# A nanobody interface with a DinB family protein

## The starting design and its pose

The starting design is a 126-residue nanobody set against a largely helical surface of a DinB family protein from Bacillaceae. All structures and binding effects described here are computed, and none has been measured.

Target sequence: MGELLEHIAIICEADWRIANEATQEEMETFYANVSYKTIKSIENGLMTNFHSLKNNYMKLSDTELLSRTTSYWGVTYTRYEWLLEILAHVYHHRGQLHAMLVHCYNQDPKILMFE

Starting binder sequence: QVQLVESGGGLVQAGGSLRLSCAVSGRTRGLEAVGWFRQAPGKEREFVAGIDLFGGTTYVADSAKGRFTISRDNAKNSVYLQMDSLKPEDTALYYCAAVYDPPGSHYYYPGAYMYWGQGTQVTVSS

Predicted complex (target, then binder):
Amino acid sequence: MGELLEHIAIICEADWRIANEATQEEMETFYANVSYKTIKSIENGLMTNFHSLKNNYMKLSDTELLSRTTSYWGVTYTRYEWLLEILAHVYHHRGQLHAMLVHCYNQDPKILMFE
Amino acid sequence: QVQLVESGGGLVQAGGSLRLSCAVSGRTRGLEAVGWFRQAPGKEREFVAGIDLFGGTTYVADSAKGRFTISRDNAKNSVYLQMDSLKPEDTALYYCAAVYDPPGSHYYYPGAYMYWGQGTQVTVSS
Repeated sequence: MGELLEHIAIICEADWRIANEATQEEMETFYANVSYKTIKSIENGLMTNFHSLKNNYMKLSDTELLSRTTSYWGVTYTRYEWLLEILAHVYHHRGQLHAMLVHCYNQDPKILMFE
Repeated sequence: QVQLVESGGGLVQAGGSLRLSCAVSGRTRGLEAVGWFRQAPGKEREFVAGIDLFGGTTYVADSAKGRFTISRDNAKNSVYLQMDSLKPEDTALYYCAAVYDPPGSHYYYPGAYMYWGQGTQVTVSS
């Protein structure tokens, strides 16, 4: 449970770095150094990383947004297409979290991951 | 620092079965997936099967579909590849690998995986 929550909080920053051609070594270093130990730090991290992603995309010119970048494993998308993949990635893990909360804690999670 | 150690390879007759094990240790927090890959001499590594460690979803390559099953045992930090109805074409060095979950459809790409085992040989005789 805690690992999934931490992962969700990381997505917006991690995937932004990948979409801007971070190397495998840079991503390994990023994952090794990021840690959210409490629910409060997870919440703060999620909000910070989401706002950072939003601000980063708002600063892109149309040319930069439509320019192609290549992930460290060789997949090429425009930055716009990467944003769509990032959103899909977050919704995927939101679904996993919902299933865990329903099955393990008998709770209906009404927490929105994005605003 | 994540360590992966494969075991269970060997020599088997066509039609037989083997079960490969991947023991995962070290700094495993945050790993999202484990995949099995294989490499025959002179060929590129190819995806065989993968498992999502958060949700348990499995992915199996078309060449192995219906014959191979991937599973996990969280208590032992281990991932298994059950290989049934083996063919001579399945002869290869089998690797397990682990990754943090990047965006997109990354399970099939060896380059996405950050940590690799040493490999275990599977040889299928006719």

Residues are numbered sequentially along each chain, without an antibody numbering scheme. Of the binder's three antigen-binding loops, CDR3 covers the most ground. Its tip, around Pro103, lies against target Asp15, Ile18, Trp73, Trp82 and Glu85. The loop then runs past target Tyr72 and Trp73 to the helix bearing Met27, Glu28 and Tyr31. In CDR1, binder Arg29 forms a salt bridge with target Glu6. In CDR2, binder Asp52 hydrogen-bonds to target Gln96, and binder Phe54 rests on target Glu3, Leu4, His7 and His93.

Each step mutates the running best, initially the starting design, and is compared with it. Mutations always refer to the binder.

## CDR3 around target Trp73 and His89

Step 1 introduces G104Y, H106L and A112M, and the design ranks lower. Binder Tyr104 reaches target His92, but Leu106 only grazes target Trp73, where the histidine ring had packed. Met112 stays against Trp73 without the backbone hydrogen bond to target Tyr72. The losses along this target loop may outweigh the gains, and the starting design remains the running best.

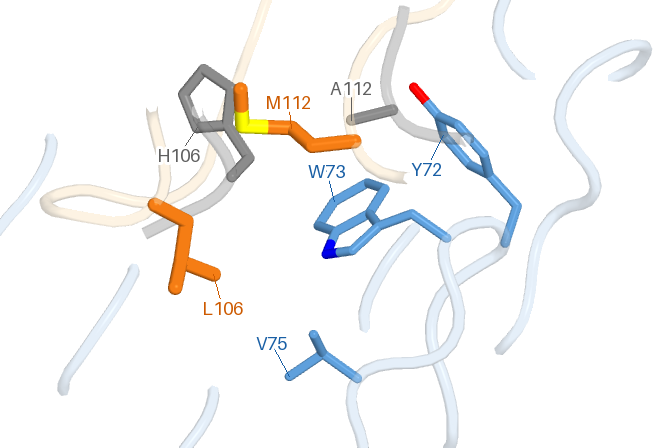
H106L and A112M beside target Tyr72, Trp73 and Val75, with old side chains in gray, new ones in orange and target residues in blue. Here and below, any dashes link polar atoms that lie close in one sampled model; the discussion ignores those that don't recur across predictions.

Step 2 combines G104P, G111R and A112L, and predicted binding is improved. Both glycines had made only marginal contact. Pro104 now lies against target His89 and His92, while Arg111 rests on target Trp73 and hydrogen-bonds to the backbone of Tyr72. Leu112 preserves the alanine's contacts. Replacing glycines plausibly adds contact surface and stiffens the loop. All three mutations are carried forward.

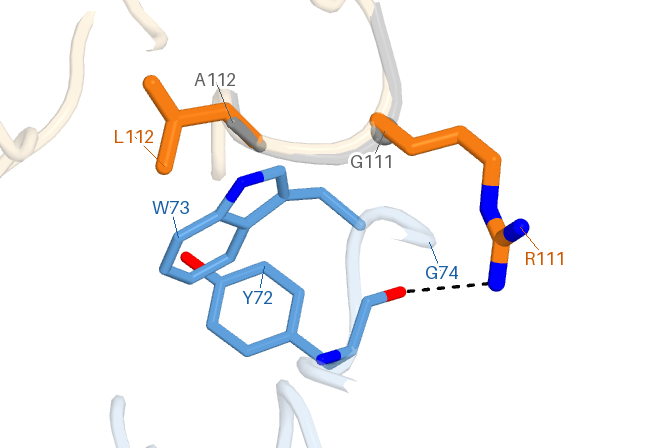
G111R and A112L beside target Tyr72, Trp73 and Gly74.

Step 3, the reversion R111G, is predicted to be neutral. The arginine's hydrogen bond to target Tyr72 and its packing against Trp73 are lost at no evident cost. The preceding gain therefore probably comes from G104P, A112L or both. The running best keeps Arg111.

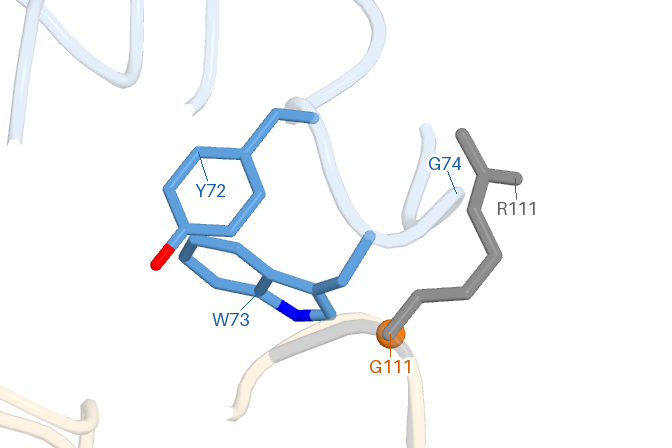
R111G beside target Tyr72, Trp73 and Gly74.

With D101S, P102V, P103F and Y109H, step 4 scores above the running best. Binder Asp101 had hydrogen-bonded to target His7, Tyr31 and His89, but sat close to the like charge of target Asp15. The uncharged Ser101 hydrogen-bonds to Asp15 instead. Where Pro103 had met target Trp73 and Glu85 in the running best, Phe103 also reaches Asp15, Ile18, Trp82 and Ile86. Binder Val102 gains a backbone hydrogen bond to target His89, and His109 keeps the tyrosine's contacts with target Trp73 and Val75. Filling a largely hydrophobic pocket and relieving charge repulsion are both plausible causes, though neither is isolated. All four mutations are retained.

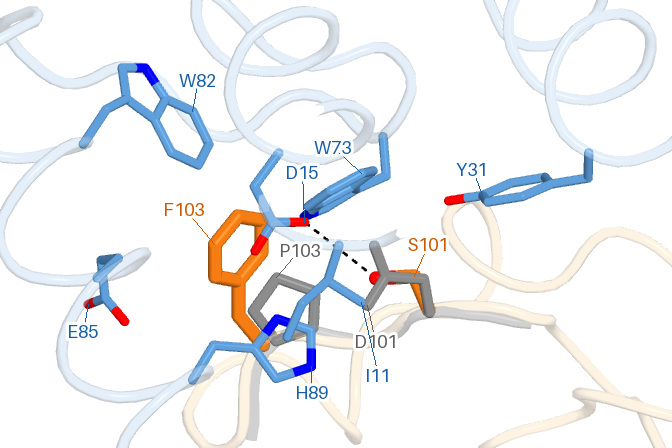
P103F and D101S among target Ile11, Asp15, Tyr31, Trp73, Trp82, Glu85 and His89.

Step 5 makes R27K, S105M and H106D, and is inferior by the score. Lys27 keeps the arginine's hydrogen bond to the backbone of target Tyr31, whereas Met105 loses the serine's bond to target Glu85. Binder His106 had nestled among target Trp73, Val75, Tyr77 and Trp82, hydrogen-bonding to Trp73 and Tyr77. Asp106 reaches only Trp73. A short, charged side chain probably suits this aromatic patch less well than a polar ring. The mutations are dropped.

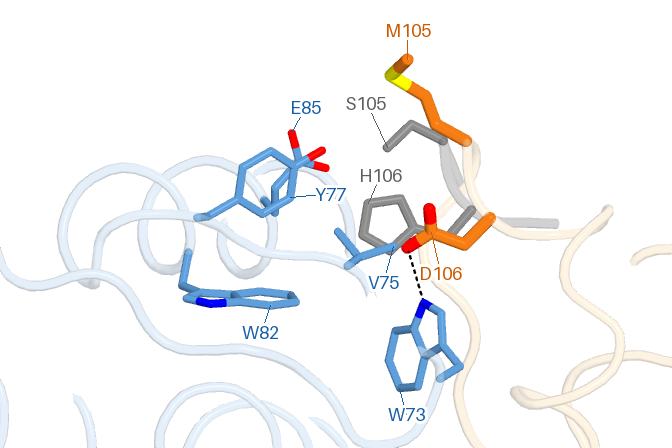
H106D and S105M near target Trp73, Val75, Tyr77, Trp82 and Glu85.

## CDR2 near target Gln96, alongside CDR3

In step 6, G55L alone is predicted to be beneficial. The glycine had scarcely reached target Gln96, while the leucine packs against both Gln96 and Met100. Neighbouring binder Phe54 gains contact with target His93 and Gln96, although binder Glu32 loses contacts with target His7 and His89. Added nonpolar contact along this helix is the likely source of the gain. Leu55 joins the running best.

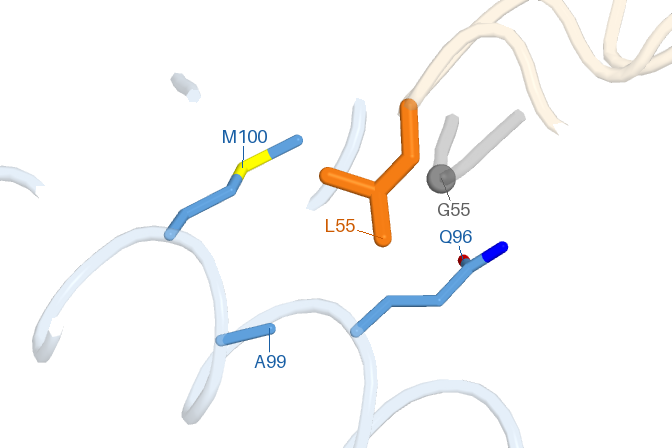
G55L beside target Gln96, Ala99 and Met100.

Step 7 applies L55G, V102F, P104L and L112R, and ranks far lower. Gly55 gives up the packing just gained, and Leu104 touches target His92 but no longer His89. Phe102 and Arg112 keep their backbone hydrogen bonds to target His89 and Tyr72, respectively. Given step 6, removing Leu55 probably explains part of the drop, and losing the proline's rigidity may add to it. The running best stands.

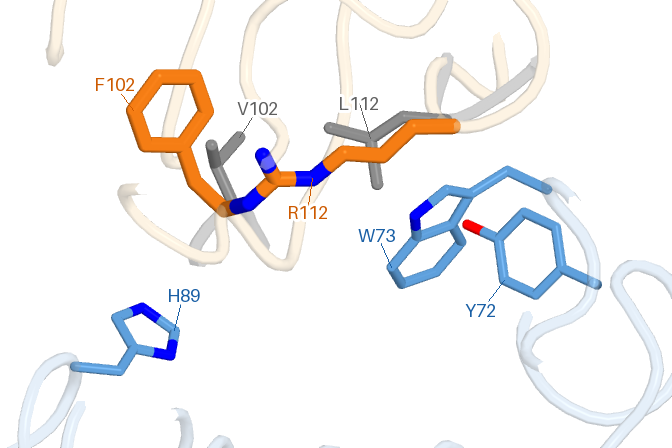
L112R and V102F with target Tyr72, Trp73 and His89.

Step 8 tests T57N, and predicted binding is essentially unchanged. Asn57 hydrogen-bonds to target Gln96, where the threonine had no consistent contact. A surface hydrogen bond competes with water, which may explain the lack of benefit. The mutation is not kept.

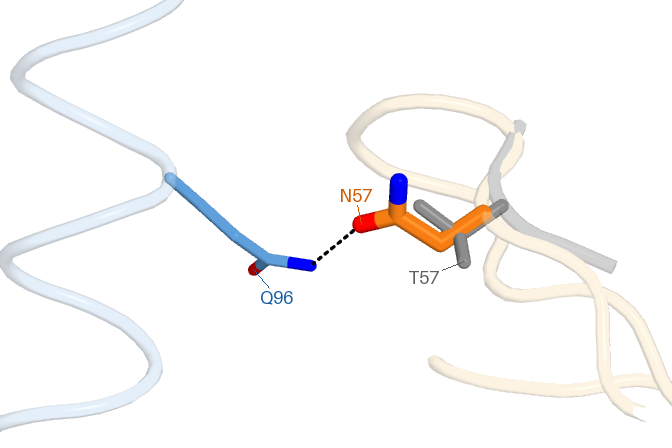
T57N beside target Gln96.

## The flanks of CDR3 and the neighbouring loops

Y100Q, S105V, Y113D and M114G make up step 9, which scores far below the running best. Binder Met114 had packed among target Gln24, Met27, Glu28, Tyr31 and Tyr72, and glycine leaves that site almost empty. Gln100 still meets target Tyr31, while binder positions 105 and 113 make little contact before or after. The pose shifts, and binder Arg29 loses its salt bridge to target Glu3. Removal of the methionine is the most apparent cause, although it is not tested alone. None of these mutations is retained.

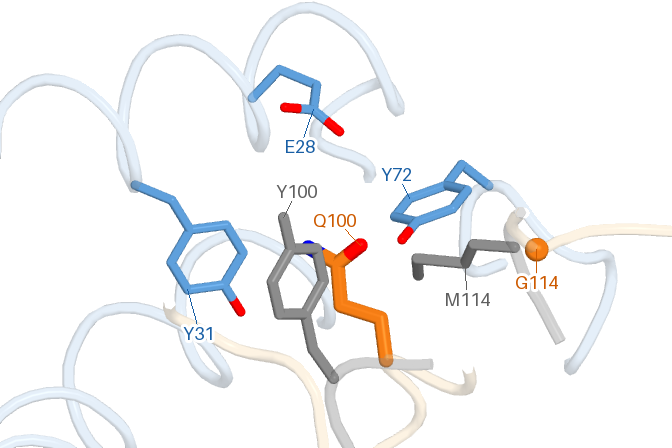
M114G and Y100Q near target Glu28, Tyr31 and Tyr72, with the old binder laid onto the new pose.

Step 10, R29Y, ranks about level with the running best. The arginine's salt bridges to target Glu3 and Glu6 give way to ring packing against both and a hydrogen bond to Glu6. The backbone of binder Gly30 also bonds to Glu3. These interactions appear to compensate for the lost charge pairing, and Arg29 stays.

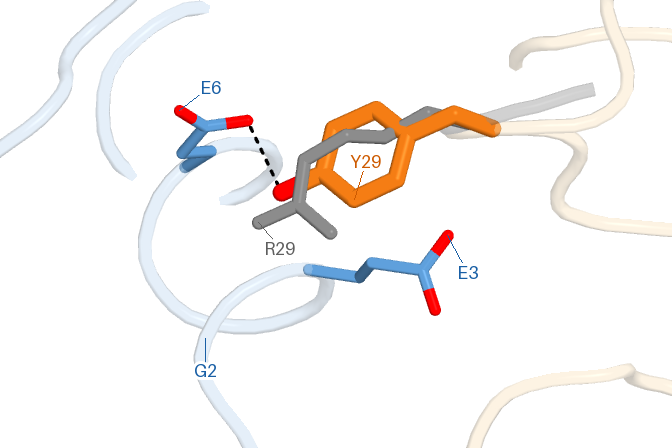
R29Y beside target Gly2, Glu3 and Glu6.

Step 11 brings together D52Y, L55N, H106W and H109L, and predicted binding is reduced. Tyr52 loses the aspartate's hydrogen bond to target Gln96, and Asn55 keeps contact only with target Met100. Trp106 covers the aromatic patch but lacks the histidine's hydrogen bonds, while Leu109 hardly reaches target Trp73 and Val75. Any of these losses could contribute, and the set is discarded.

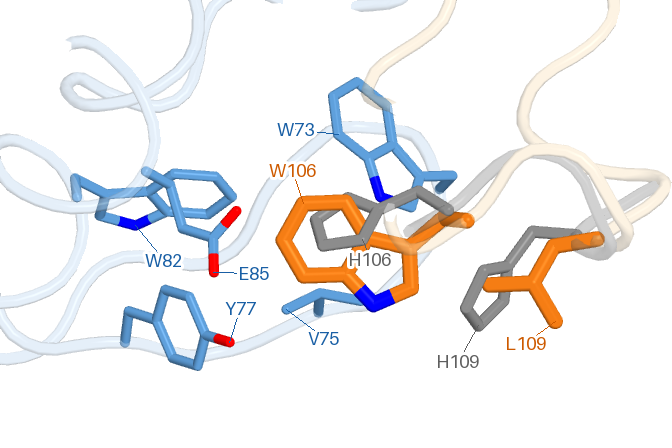
H106W and H109L among target Trp73, Val75, Tyr77, Trp82 and Glu85.

## The CDR3 tip and the adjoining CDR1 and CDR2 contacts

Step 12, comprising V99L, Y100M, F103S and P104Q, is predicted to be strongly deleterious. Ser103 vacates the phenylalanine's pocket, Gln104 loses the proline's packing against target His89 and His92, and Met100 leaves target Tyr31. Binder position 99 makes little contact in either form. The pose also shifts, consistent with the CDR3 tip acting as an anchor. The running best is unaltered.

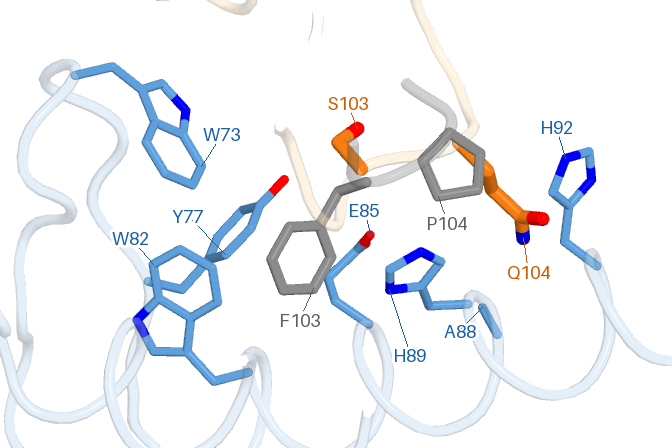
F103S and P104Q near target Trp73, Tyr77, Trp82, Glu85, Ala88, His89 and His92.

After L55F, F103S, S105T and R111S in step 13, predicted binding is greatly reduced. Phe55 adds contact with target Ala99, Ser111 stays against target Trp73, and both Ser103 and Thr105 hydrogen-bond to target Glu85. However, Ser103 no longer reaches the pocket's nonpolar lining, and binder Val102 and Pro104 lose contacts with target His89. F103S accompanies a large drop here and in step 12, suggesting that polar contacts at the rim cannot replace a ring in the pocket. Nothing is carried forward.

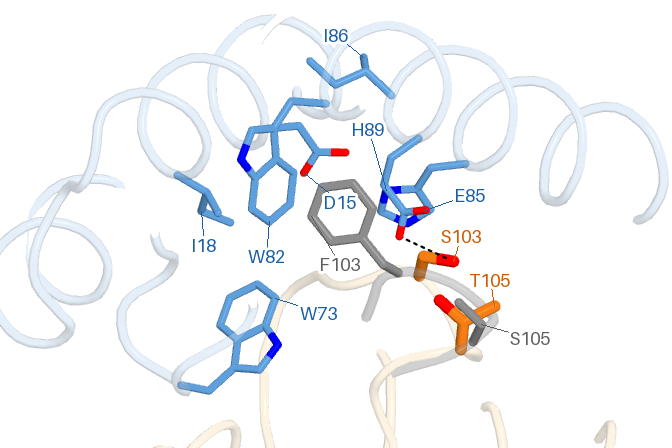
F103S and S105T with target Asp15, Ile18, Trp73, Trp82, Glu85, Ile86 and His89.

Step 14 introduces E32D, V34T and Y108E, and scores about the same as the running best. The shorter Asp32 touches target His7 without the glutamate's hydrogen bond. Binder positions 34 and 108 have no lasting target contact in either form, which probably explains their tolerance. Binder Arg29 loses its salt bridge to target Glu3 with no apparent penalty. The mutations are set aside.

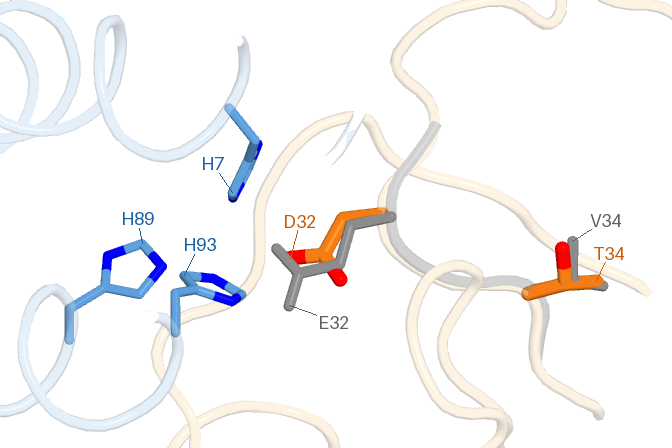
E32D and V34T near target His7, His89 and His93.

Step 15 isolates E32D, which is predicted to be neutral. The hydrogen bond to target His7 again becomes a simple packing contact, so that bond appears to contribute little. Binder Glu32 remains.

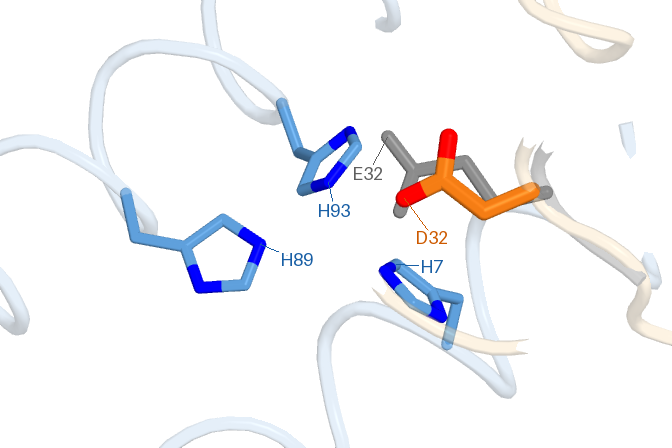
E32D near target His7, His89 and His93.

Step 16 combines L55F, Y100F and F103Y, and ranks lower. Phe55 again reaches target Ala99, although binder Phe54 loses contact with target Gln96. Phe100 keeps the packing against target Tyr31. Tyr103 hydrogen-bonds to target Asp15 but no longer packs against Ile18, Ile86 or His89. Its hydroxyl may prevent the ring from seating fully, though a cost from the other mutations cannot be excluded. The set is not adopted.

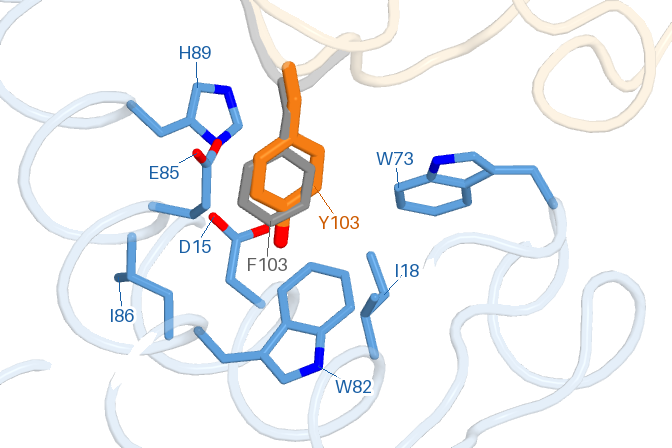
F103Y among target Asp15, Ile18, Trp73, Trp82, Glu85, Ile86 and His89.

## The interface as a whole

The overall best design is the one reached in step 6, carrying G55L, D101S, P102V, P103F, G104P, Y109H, G111R and A112L. It ranks far higher than the starting design, and its interface is predicted with confidence.

Final binder sequence: QVQLVESGGGLVQAGGSLRLSCAVSGRTRGLEAVGWFRQAPGKEREFVAGIDLFLGTTYVADSAKGRFTISRDNAKNSVYLQMDSLKPEDTALYYCAAVYSVFPSHYYHPRLYMYWGQGTQVTVSS

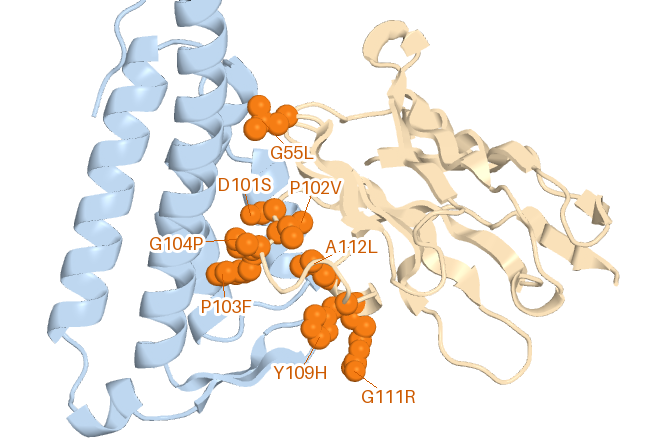
The whole final complex, with the target in pale blue, the binder in pale orange and side chains that differ from the start as orange spheres.

The predictions favor a binder that fills the target's nonpolar and aromatic sites. At the CDR3 tip, this means phenylalanine at 103 for the pocket lined by target Ile18, Trp73, Trp82 and Ile86, proline at 104 against target His89 and His92, and a small uncharged residue at 101 near target Asp15. Farther along the loop, the favored side chains are histidine at 106 for the patch around target Tyr77, a ring at 109 against target Trp73 and Val75, and methionine at 114 between target Met27, Tyr31 and Tyr72. These preferences are inferred from grouped mutations. The only benefit shown in isolation is leucine at binder position 55, covering target Gln96 and Met100 next to the unvaried binder Phe54.

The predictions disfavor designs that put serine or tyrosine at binder position 103, strip the side chain from 55 or 114, or replace His106 or Pro104. Changing polar contacts at binder positions 29, 32, 57 and 111 makes little difference, so close packing should not be traded for an extra hydrogen bond at the edge of the interface.